The starting design is a 92-residue helical minibinder set against a periplasmic heavy metal sensor from Pseudomonadota.

Target sequence: MHAGMEHFYRIADRLDLTDSQEQQLDAIIDNARIKMREGDHFRAVMRALVTDLNPDDSDYEVKLHDPAERAAAAATEKTLFIGKVKKDVYALLTAEQQKELEKRMAGRMGKMNCKNK

Starting binder sequence: SIRELMREEHKELNRYANDEEKEELKEQFEELEEILDEVLELFEKHPVAFGGDDGDDDGGSVSAAIFHFFTNNLLFFINFEKFLIFLRQLRR

Modelled complex:
Amino acid sequence: MHAGMEHFYRIADRLDLTDSQEQQLDAIIDNARIKMREGDHFRAVMRALVTDLNPDDSDYEVKLHDPAERAAAAATEKTLFIGKVKKDVYALLTAEQQKELEKRMAGRMGKMNCKNK
Amino acid sequence: SIRELMREEHKELNRYANDEEKEELKEQFEELEEILDEVLELFEKHPVAFGGDDGDDDGGSVSAAIFHFFTNNLLFFINFEKFLIFLRQLRR
């Protein structure tokens, strides 16, 4: 029993994960956060655009090319990484759990981005 | 406004986040707001260099490209955190 309801999550939403599956899922999630933070070039590109490049320089538009290419590469890497996380999660689940996850993912991702009341 | 969107999404993520996730989200959103402030200050100081077409997609404007890059990364960050919090909610 969860005193205090700190997780706000209702038990009815579980996939009936075993303790082993829960431990593996926690590890995947924690590792994903670490990897995303380590690989995030967003701050470096924004610094180049905002503070390091001077629009008054005659070669400013030429110098924009490198941060633009880095931004495009970073977007690709982030997308592939999300795909890998999804693959790792699916690998620990049974086929029935995978089908339930797909169902909940379609419904719950929309609910967490609930716009406008 | 982008700042209002950031604050609304931060509140929504906090509804599902645990204590450790809330502290991380706070740091990340604070950094994103600082970056947004710097971007807006740059546009104010250099209105000619960054185009005068605020918010318009004119295909070649430097200000539109910078704003698009910030917005795309903001949306990616929000959706990534929603995904990880959703996965953590499956634990029980």
């Amino acid at each position: 029993m969860h005193a205090g309801m700190e997780h706000f999550y209702r038990i009815a939403d579980r996939l009936d994960l075993t303790d082993s599956q829960e431990q593996q899922l926690d590890a995947i999630i924690d590792n994903a956060r670490i990897k995303m933070r380590e690989g995030d070039h967003f701050r470096a590109v924004m610094r180049a655009l905002v503070t390091d490049l001077n629009p008054d320089d005659s070669d400013y538009e030429v110098k924009l090319h490198d941060p633009a290419e880095r931004a495009a590469a970073a977007a690709t890497e982030k997308t592939l990484f999300i795909g890998k996380v999804k693959k790792d999660v699916y690998a620990l689940l049974t086929a029935e759990q995978q089908k339930e996850l797909e169902k909940r993912m379609a419904g719950r991702m929309g609910k967490m981005n609930c716009k406008n009341k | 406004s982008i700042r209002e969107l950031m604050r609304e999404e931060h509140k929504e993520l906090n509804r599902y986040a645990n204590d450790e996730e809330k502290e991380e989200l706070k740091e990340q959103f604070e950094e994103l707001e600082e970056i947004l402030d710097e971007v807006l200050e740059l546009f104010e100081k250099h209105p000619v260099a960054f185009g005068g077409d605020d918010g318009d997609d004119d295909g070649g404007s430097v200000s539109a490209a910078i704003f698009h890059f910030f917005t795309n990364n903001l949306l990616f960050f929000i959706n990534f955190e929603k995904f990880l919090i959703f996965l953590r909610q499956l634990r029980r």

The binder's third helix supplies most of the interface. Its F69 and F70 lie against target F42, its F76 and F80 against target M36 and I82, and its F83, F86, L87 and L90 along a stretch that includes target V85, V89 and L101. The second helix adds nonpolar packing and pairs glutamates with target R33, R37 and R43, and the loop after it rests on target P55.

All structures and binding outcomes here come from computation, not from measurement. Each design modifies the best sequence so far, called the parent sequence, and is compared with it.

## Design 1: F70L

Binder F70, in the third helix, packs against target F42. With F70L, the modelled complex seems more loosely bound. The leucine still reaches F42 and adds target M46, while binder F86 loses target R108. An aromatic ring probably suits F42 better than a smaller aliphatic group does. The starting design remains the parent sequence.

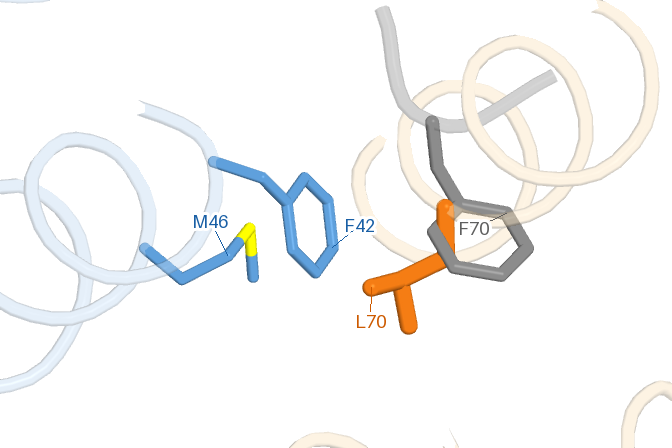
F70L beside target F42 and M46, with the old side chain in gray, the new one in orange and target residues in blue. Here and below, any dashes link polar atoms that lie close in one sampled model; some don't hold up in repeat predictions, and the text doesn't count them.

## Design 2: E12A+I66A+K82R

Binder E12, in the first helix, has no stable contact. In the third helix, I66 grazes target M46 and L49, and K82 lies on target M112. Predicted binding by this variant resembles that of the parent sequence. The pose shifts: A12 meets target Y9, A66 meets L49, and R82 packs on target M5, F8 and Y9, hydrogen bonding to the tyrosine. The new arrangement seems no more favorable, and it is not kept.

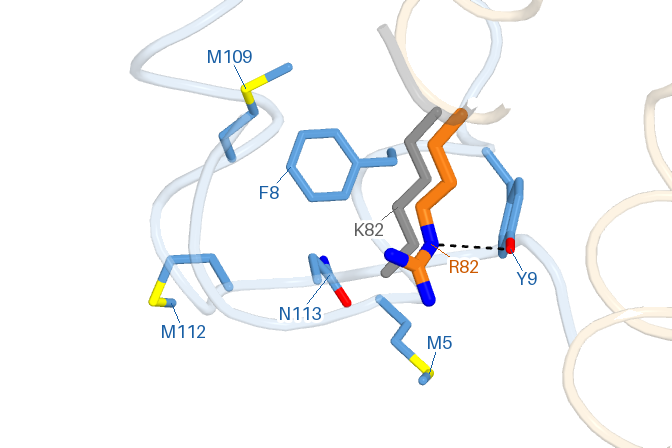
K82R with target M5, F8, Y9 and M112.

## Design 3: R15Q+Q89S

Binder R15, in the first helix, makes no lasting contact, and Q89, late in the third, leans on target Y9. Carrying R15Q+Q89S, the binder is expected to attach with equal firmness. Q15 also stays clear of the target and S89 only brushes Y9, suggesting that neither position contributes much. The parent sequence stands.

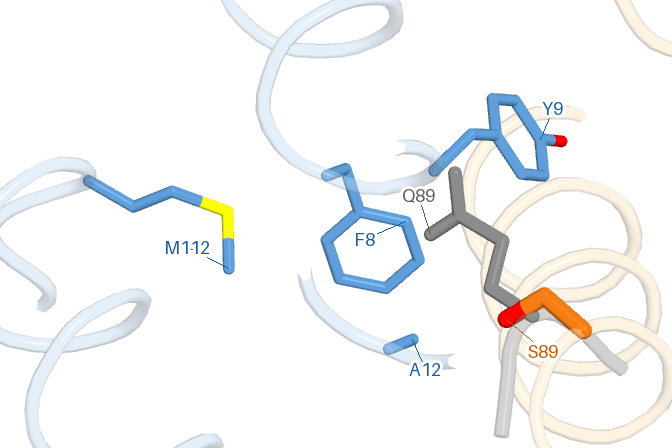
Q89S with target F8, Y9 and A12.

## Design 4: L90Q

Binder L90, near the C-terminus, packs on target L15 and L101. The L90Q variant, set against the parent sequence, is predicted to be an equivalent binder. Glutamine keeps both contacts and hydrogen bonds to target R104, which may offset its poorer match to the leucines. It is not adopted.

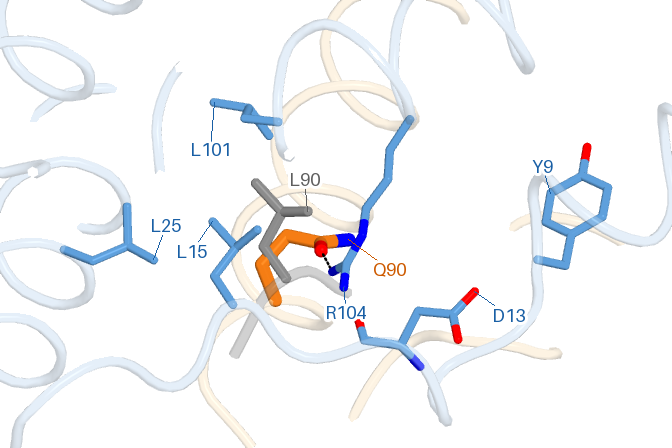
L90Q among target L15, L101 and R104.

## Design 5: N73H+F76W+R91I

All three replacements fall in the third helix. Binder N73 touches target F42 and hydrogen bonds to K78, F76 sits on target M36, K78 and I82, and R91 touches target E22 and forms a salt bridge with D26. With N73H+F76W+R91I, the predicted complex seems more tightly bound.

H73 keeps the hydrogen bond and also packs along K78, and W76 lays a larger ring on the same partners. I91 gives up the salt bridge but reaches target L25, and binder H46 settles on target P55. Broader nonpolar packing is a plausible cause, though no replacement can be credited alone. This becomes the parent sequence.

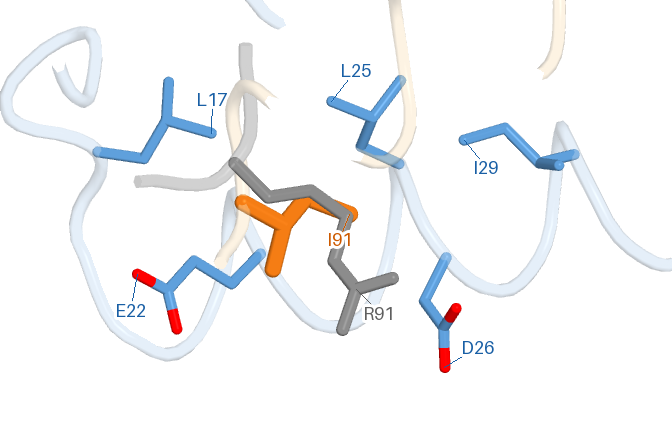
R91I beside target E22, L25 and D26.

## Design 6: E24Y+I66A+I91T

Binder E24, in the second helix, skims target R37, I66 packs on target L49, and I91 covers target E22, L25 and D26. Computed binding by this variant is on a par with that of the parent sequence. Y24 lies against target R33 and R37, A66 still reaches L49, and T91 holds E22 and L25 but not D26. These positions may be tolerant, or gains and losses may cancel. Nothing is carried forward.

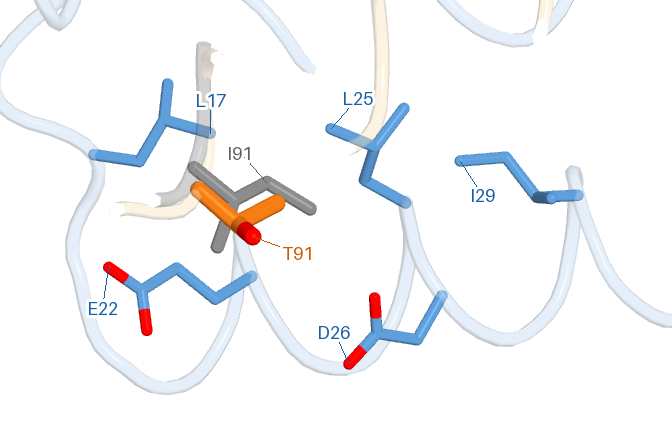
I91T beside target E22, L25 and D26.

## Design 7: L90D

In this parent sequence, binder L90 only lightly touches its neighbors, among them target L15, L101 and R104. Carrying L90D, the binder is predicted to attach less firmly. The aspartate gains a salt bridge to target R108 and a backbone hydrogen bond with R104, but binder F86 loses target L101 and M105. Since neutral glutamine is tolerated here, the charge may be drawing the helix end away from its nonpolar seat. L90 stays.

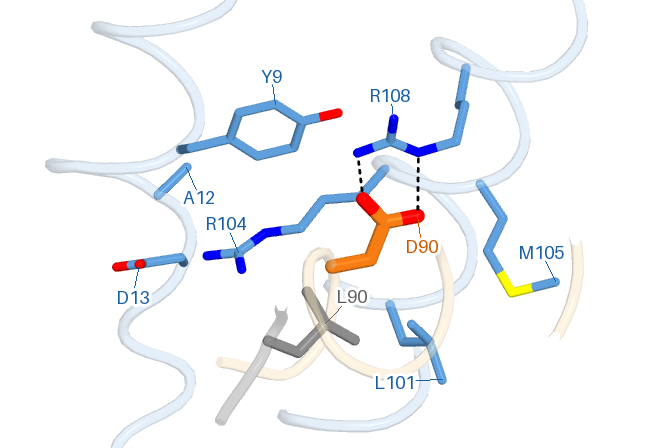
L90D with target L101, R104, M105 and R108.

## Design 8: K82Q

Binder K82 has no persistent target contact in the current parent sequence. The K82Q variant is computed to be a stronger binder. Q82 packs on target M112, and far away binder H46 gains a hydrogen bond to target D56. Removing a positive charge near the target's lysine-rich tail may help, although the contacts do not establish the cause. K82Q joins the parent sequence.

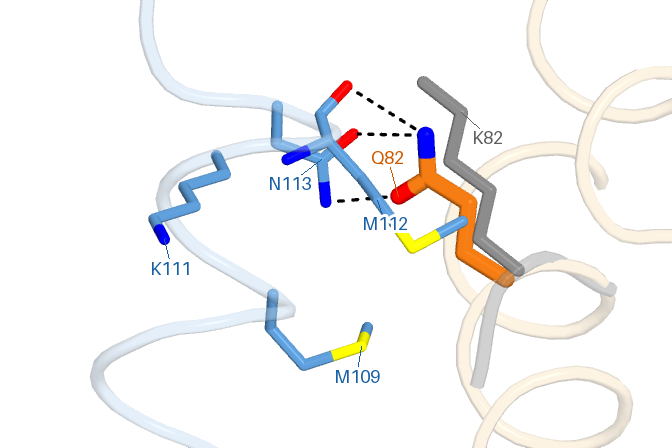
K82Q near target M109, K111, M112 and N113.

## Design 9: Q89L

Binder Q89 now makes no regular contact with the target. With Q89L, the modelled complex seems just as tightly bound. Leucine packs on target Y9 and binder R15 pairs with target E6, while the bond from binder H46 to target D56 disappears. As with serine earlier, position 89 seems to matter little, and Q89 is retained.

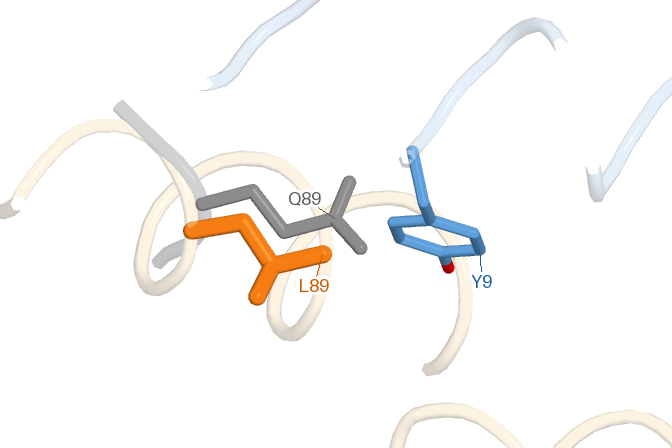
Q89L next to target Y9.

## Design 10: L87W

Binder L87, in the third helix, nestles among target L25, I29 and V89. Predicted binding by the L87W variant falls far behind that of the parent sequence. The tryptophan keeps V89 but leaves L25 and I29 for target Y90 and L101, and binder L84 loses target A32. The indole is probably too large for a recess that leucine fits. The replacement is discarded.

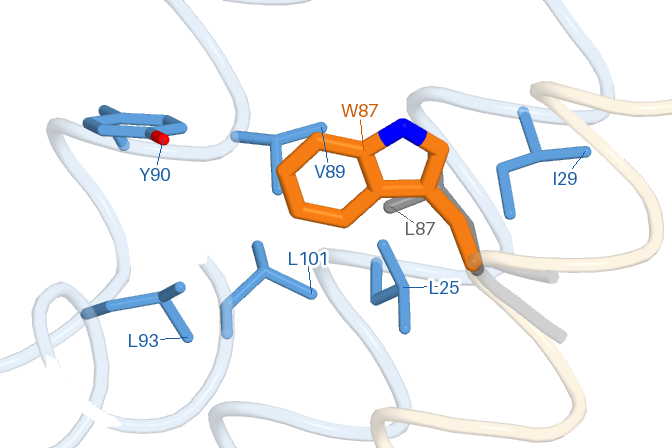
L87W among target L25, I29, V89, Y90 and L101.

## Design 11: F69W+H73M

Binder F69 contacts target F42, V45, M46 and A71, while H73 packs on target F42 and K78 and hydrogen bonds to the lysine. Carrying F69W+H73M, the binder is expected to attach less firmly. W69 retains only F42 and A71, and M73 abandons K78 for target R43 and M46. Binder L32, I35 and F70 all lose F42. The cluster around that ring appears disrupted, but either replacement could be responsible. Neither is kept.

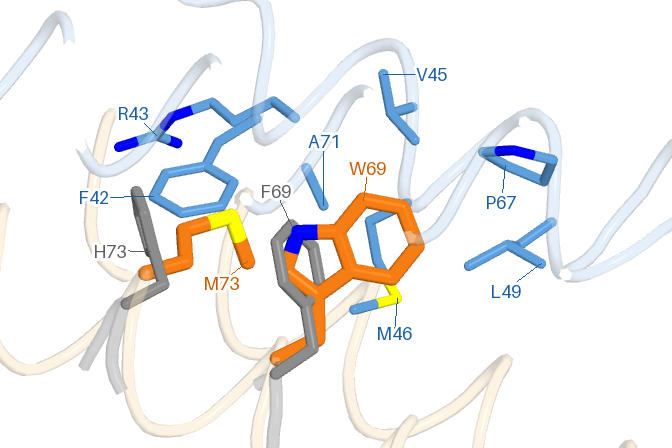
F69W+H73M with target F42, R43, V45, M46 and A71.

## Design 12: Q82T

Binder Q82 rests on target M112. The Q82T variant, set against the parent sequence, is a weaker binder in the prediction. Threonine still touches M112, but elsewhere binder E27, H46 and F80 lose target R37, D56 and I82, respectively. Being neutral and reaching M112 is apparently not enough, and the beta-branched threonine may suit the helix less well. Q82 stays.

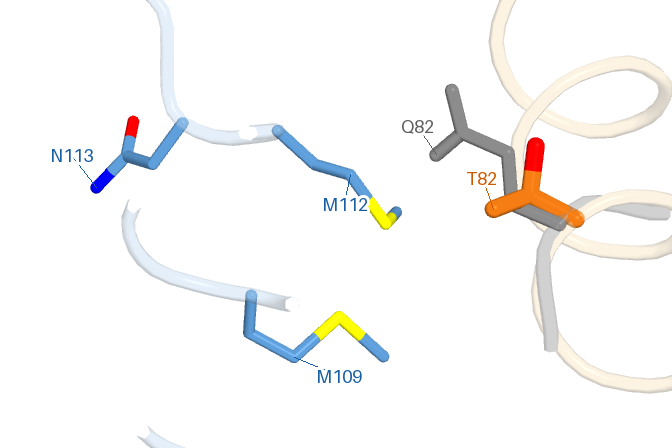
Q82T near target M109, M112 and N113.

## Design 13: H46Q+Q82W

Binder H46, in the loop, packs on target P55 and hydrogen bonds to D56, and Q82 touches target M112. With H46Q+Q82W, the computed complex seems more loosely bound. Q46 finds no stable partner and binder F50 also leaves P55, while W82 reaches only M112 despite its size. A loosened loop could explain the result, though the tryptophan may share in it. Both replacements are dropped.

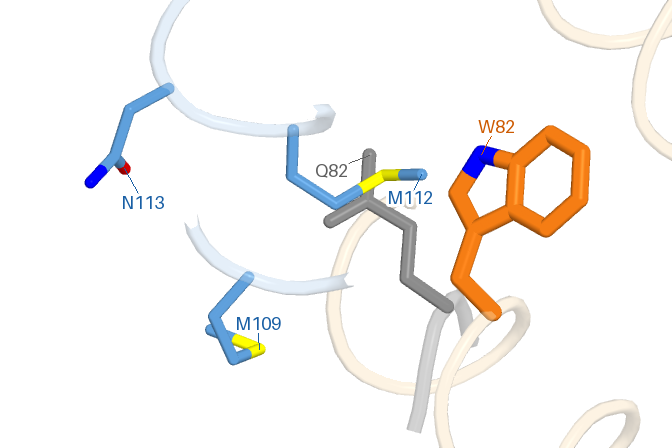
Q82W near target M109, M112 and N113.

## Design 14: I85L+L90I

In the third helix, binder I85 just grazes target R33 and L90 packs on target L15. Predicted binding by this variant trails that of the parent sequence. L85 is as peripheral as the isoleucine it replaces, and I90 only brushes target A12, L15 and L101. A beta-branched side chain may reach L15 less well, but its effect is not isolated. The parent sequence is unchanged.

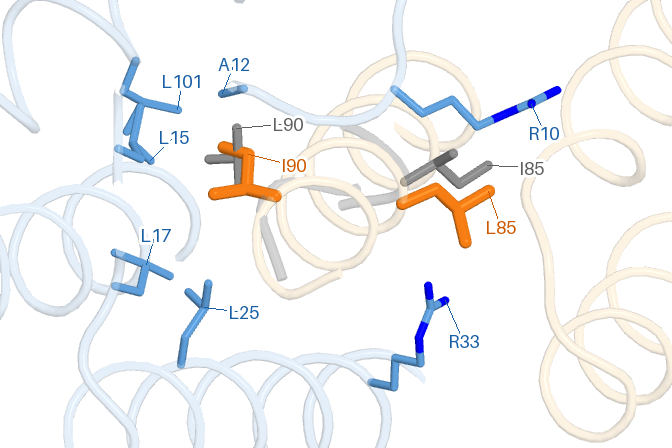
I85L+L90I with target A12, L15, R33 and L101.

## Design 15: E27K

Binder E27, in the second helix, forms a salt bridge with target R37. Carrying E27K, the binder is predicted to attach with equal firmness. The lysine makes no lasting contact. That even a charge reversal is tolerated suggests the ion pair is worth little, as is common where water competes. E27 is retained.

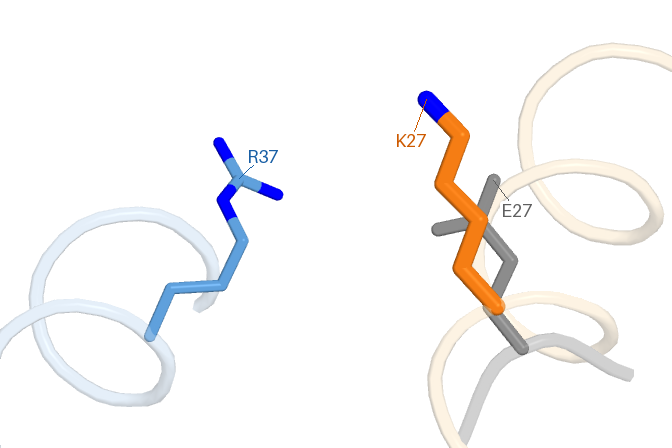
E27K near target R37.

## Design 16: E81I

Binder E81, in the third helix, pairs with target R33. The E81I variant is computed to be equivalent to the parent sequence as a binder. Isoleucine packs on target M36, and binder E24 picks up a salt bridge with R33, so the lost pairing may simply be compensated. The replacement is not adopted.

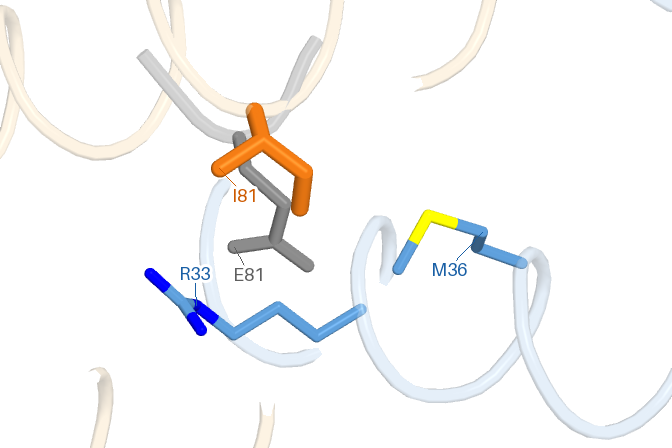
E81I with target R33 and M36.

## Design 17: E24L+F80M

Binder E24 here forms a salt bridge with target R37, and F80 packs on target M36, F81, I82 and V85. With E24L+F80M, the predicted complex seems more tightly bound. L24 only skims target R33 and R37. M80 keeps M36, F81 and I82, and binder W76 now reaches target F81 too. Flexible methionine may let the tryptophan settle better, though the two replacements are not tested apart. Both enter the parent sequence.

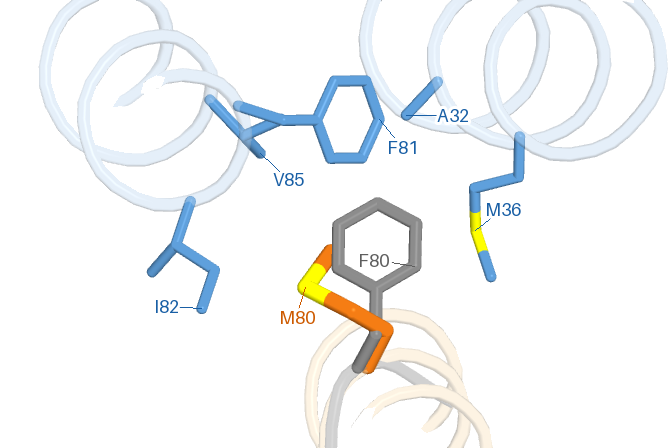
F80M among target M36, F81, I82 and V85.

## Design 18: E31A+F69L+E81M

Binder E31 pairs with target R43, F69 contacts target F42, V45, M46 and A71, and E81 pairs with target R33 while touching M36. Modelled binding by this variant resembles that of the parent sequence. Both salt bridges go, M81 stays on M36, and L69 keeps only A71. New pairs from binder E12 to target K115 and binder E20 to target R33 may compensate, but the contacts do not explain why so much lost packing costs so little. The parent sequence stands.

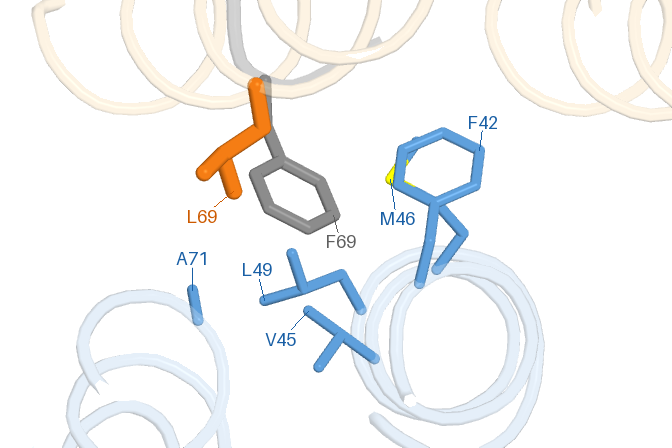
F69L with target F42, V45, M46 and A71.

## Design 19: F86I+L90V

Binder F86 spans target L101, R104, M105 and R108, and L90 touches target L15. Carrying F86I+L90V, the binder is expected to attach less firmly. I86 holds only M105 and R108, V90 stays on L15, and binder I91 loses target E22. The smaller, beta-branched pair probably covers this surface less well, with the share of each unknown. Neither is carried forward.

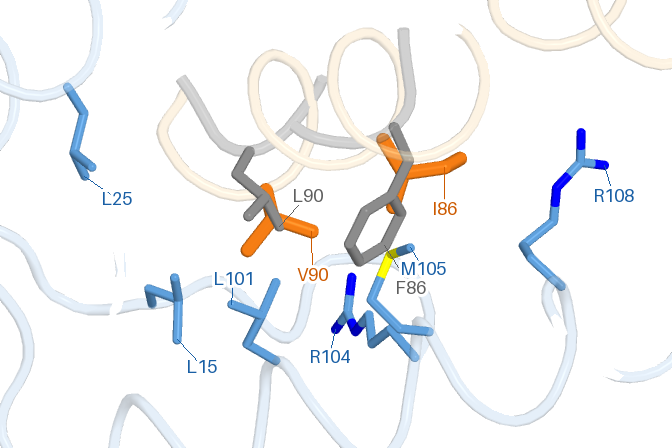
F86I+L90V with target L15, L101, R104, M105 and R108.

## The resulting binder

The best sequence overall is design 17, which carries E24L+N73H+F76W+F80M+K82Q+R91I. It is predicted to bind far better than the starting design, and its interface is modelled with confidence.

Final binder sequence: SIRELMREEHKELNRYANDEEKELLKEQFEELEEILDEVLELFEKHPVAFGGDDGDDDGGSVSAAIFHFFTNHLLWFINMEQFLIFLRQLIR

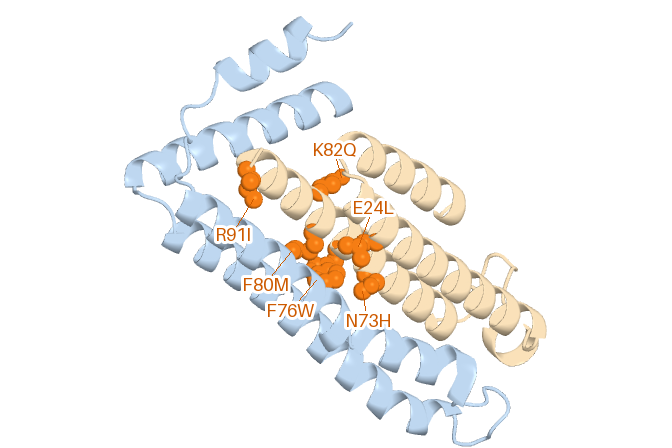
The final complex, with the target in pale blue, the binder in pale orange and side chains that differ from the start as orange spheres.

## What the target wants

The predictions favor a largely nonpolar third helix with side chains sized to their sites. Binder position 87 needs a leucine-sized group for target L25, I29 and V89, and position 70 does better with phenylalanine than leucine against target F42. The favored middle of the helix has H73 bonded to target K78, with W76 and M80 on target M36, F81 and I82, although these arrive alongside other replacements. F86 over target L101 and M105, I91 by target L25, and loop residue H46 on target P55 also look worth keeping, with the same caveat.

At binder position 82, glutamine is predicted to beat both lysine and threonine. Position 90 accepts leucine or glutamine. Position 89 and the salt bridges from binder positions 24, 27, 31 and 81 appear negotiable, and position 69 tolerates leucine in one combination.

The predictions argue most strongly against tryptophan at 87. They also disfavor aspartate at 90, the F69W+H73M pair, and the combinations that put a beta-branched residue at 90. An added salt bridge or hydrogen bond is no assurance of better predicted binding, especially when nearby nonpolar packing is lost.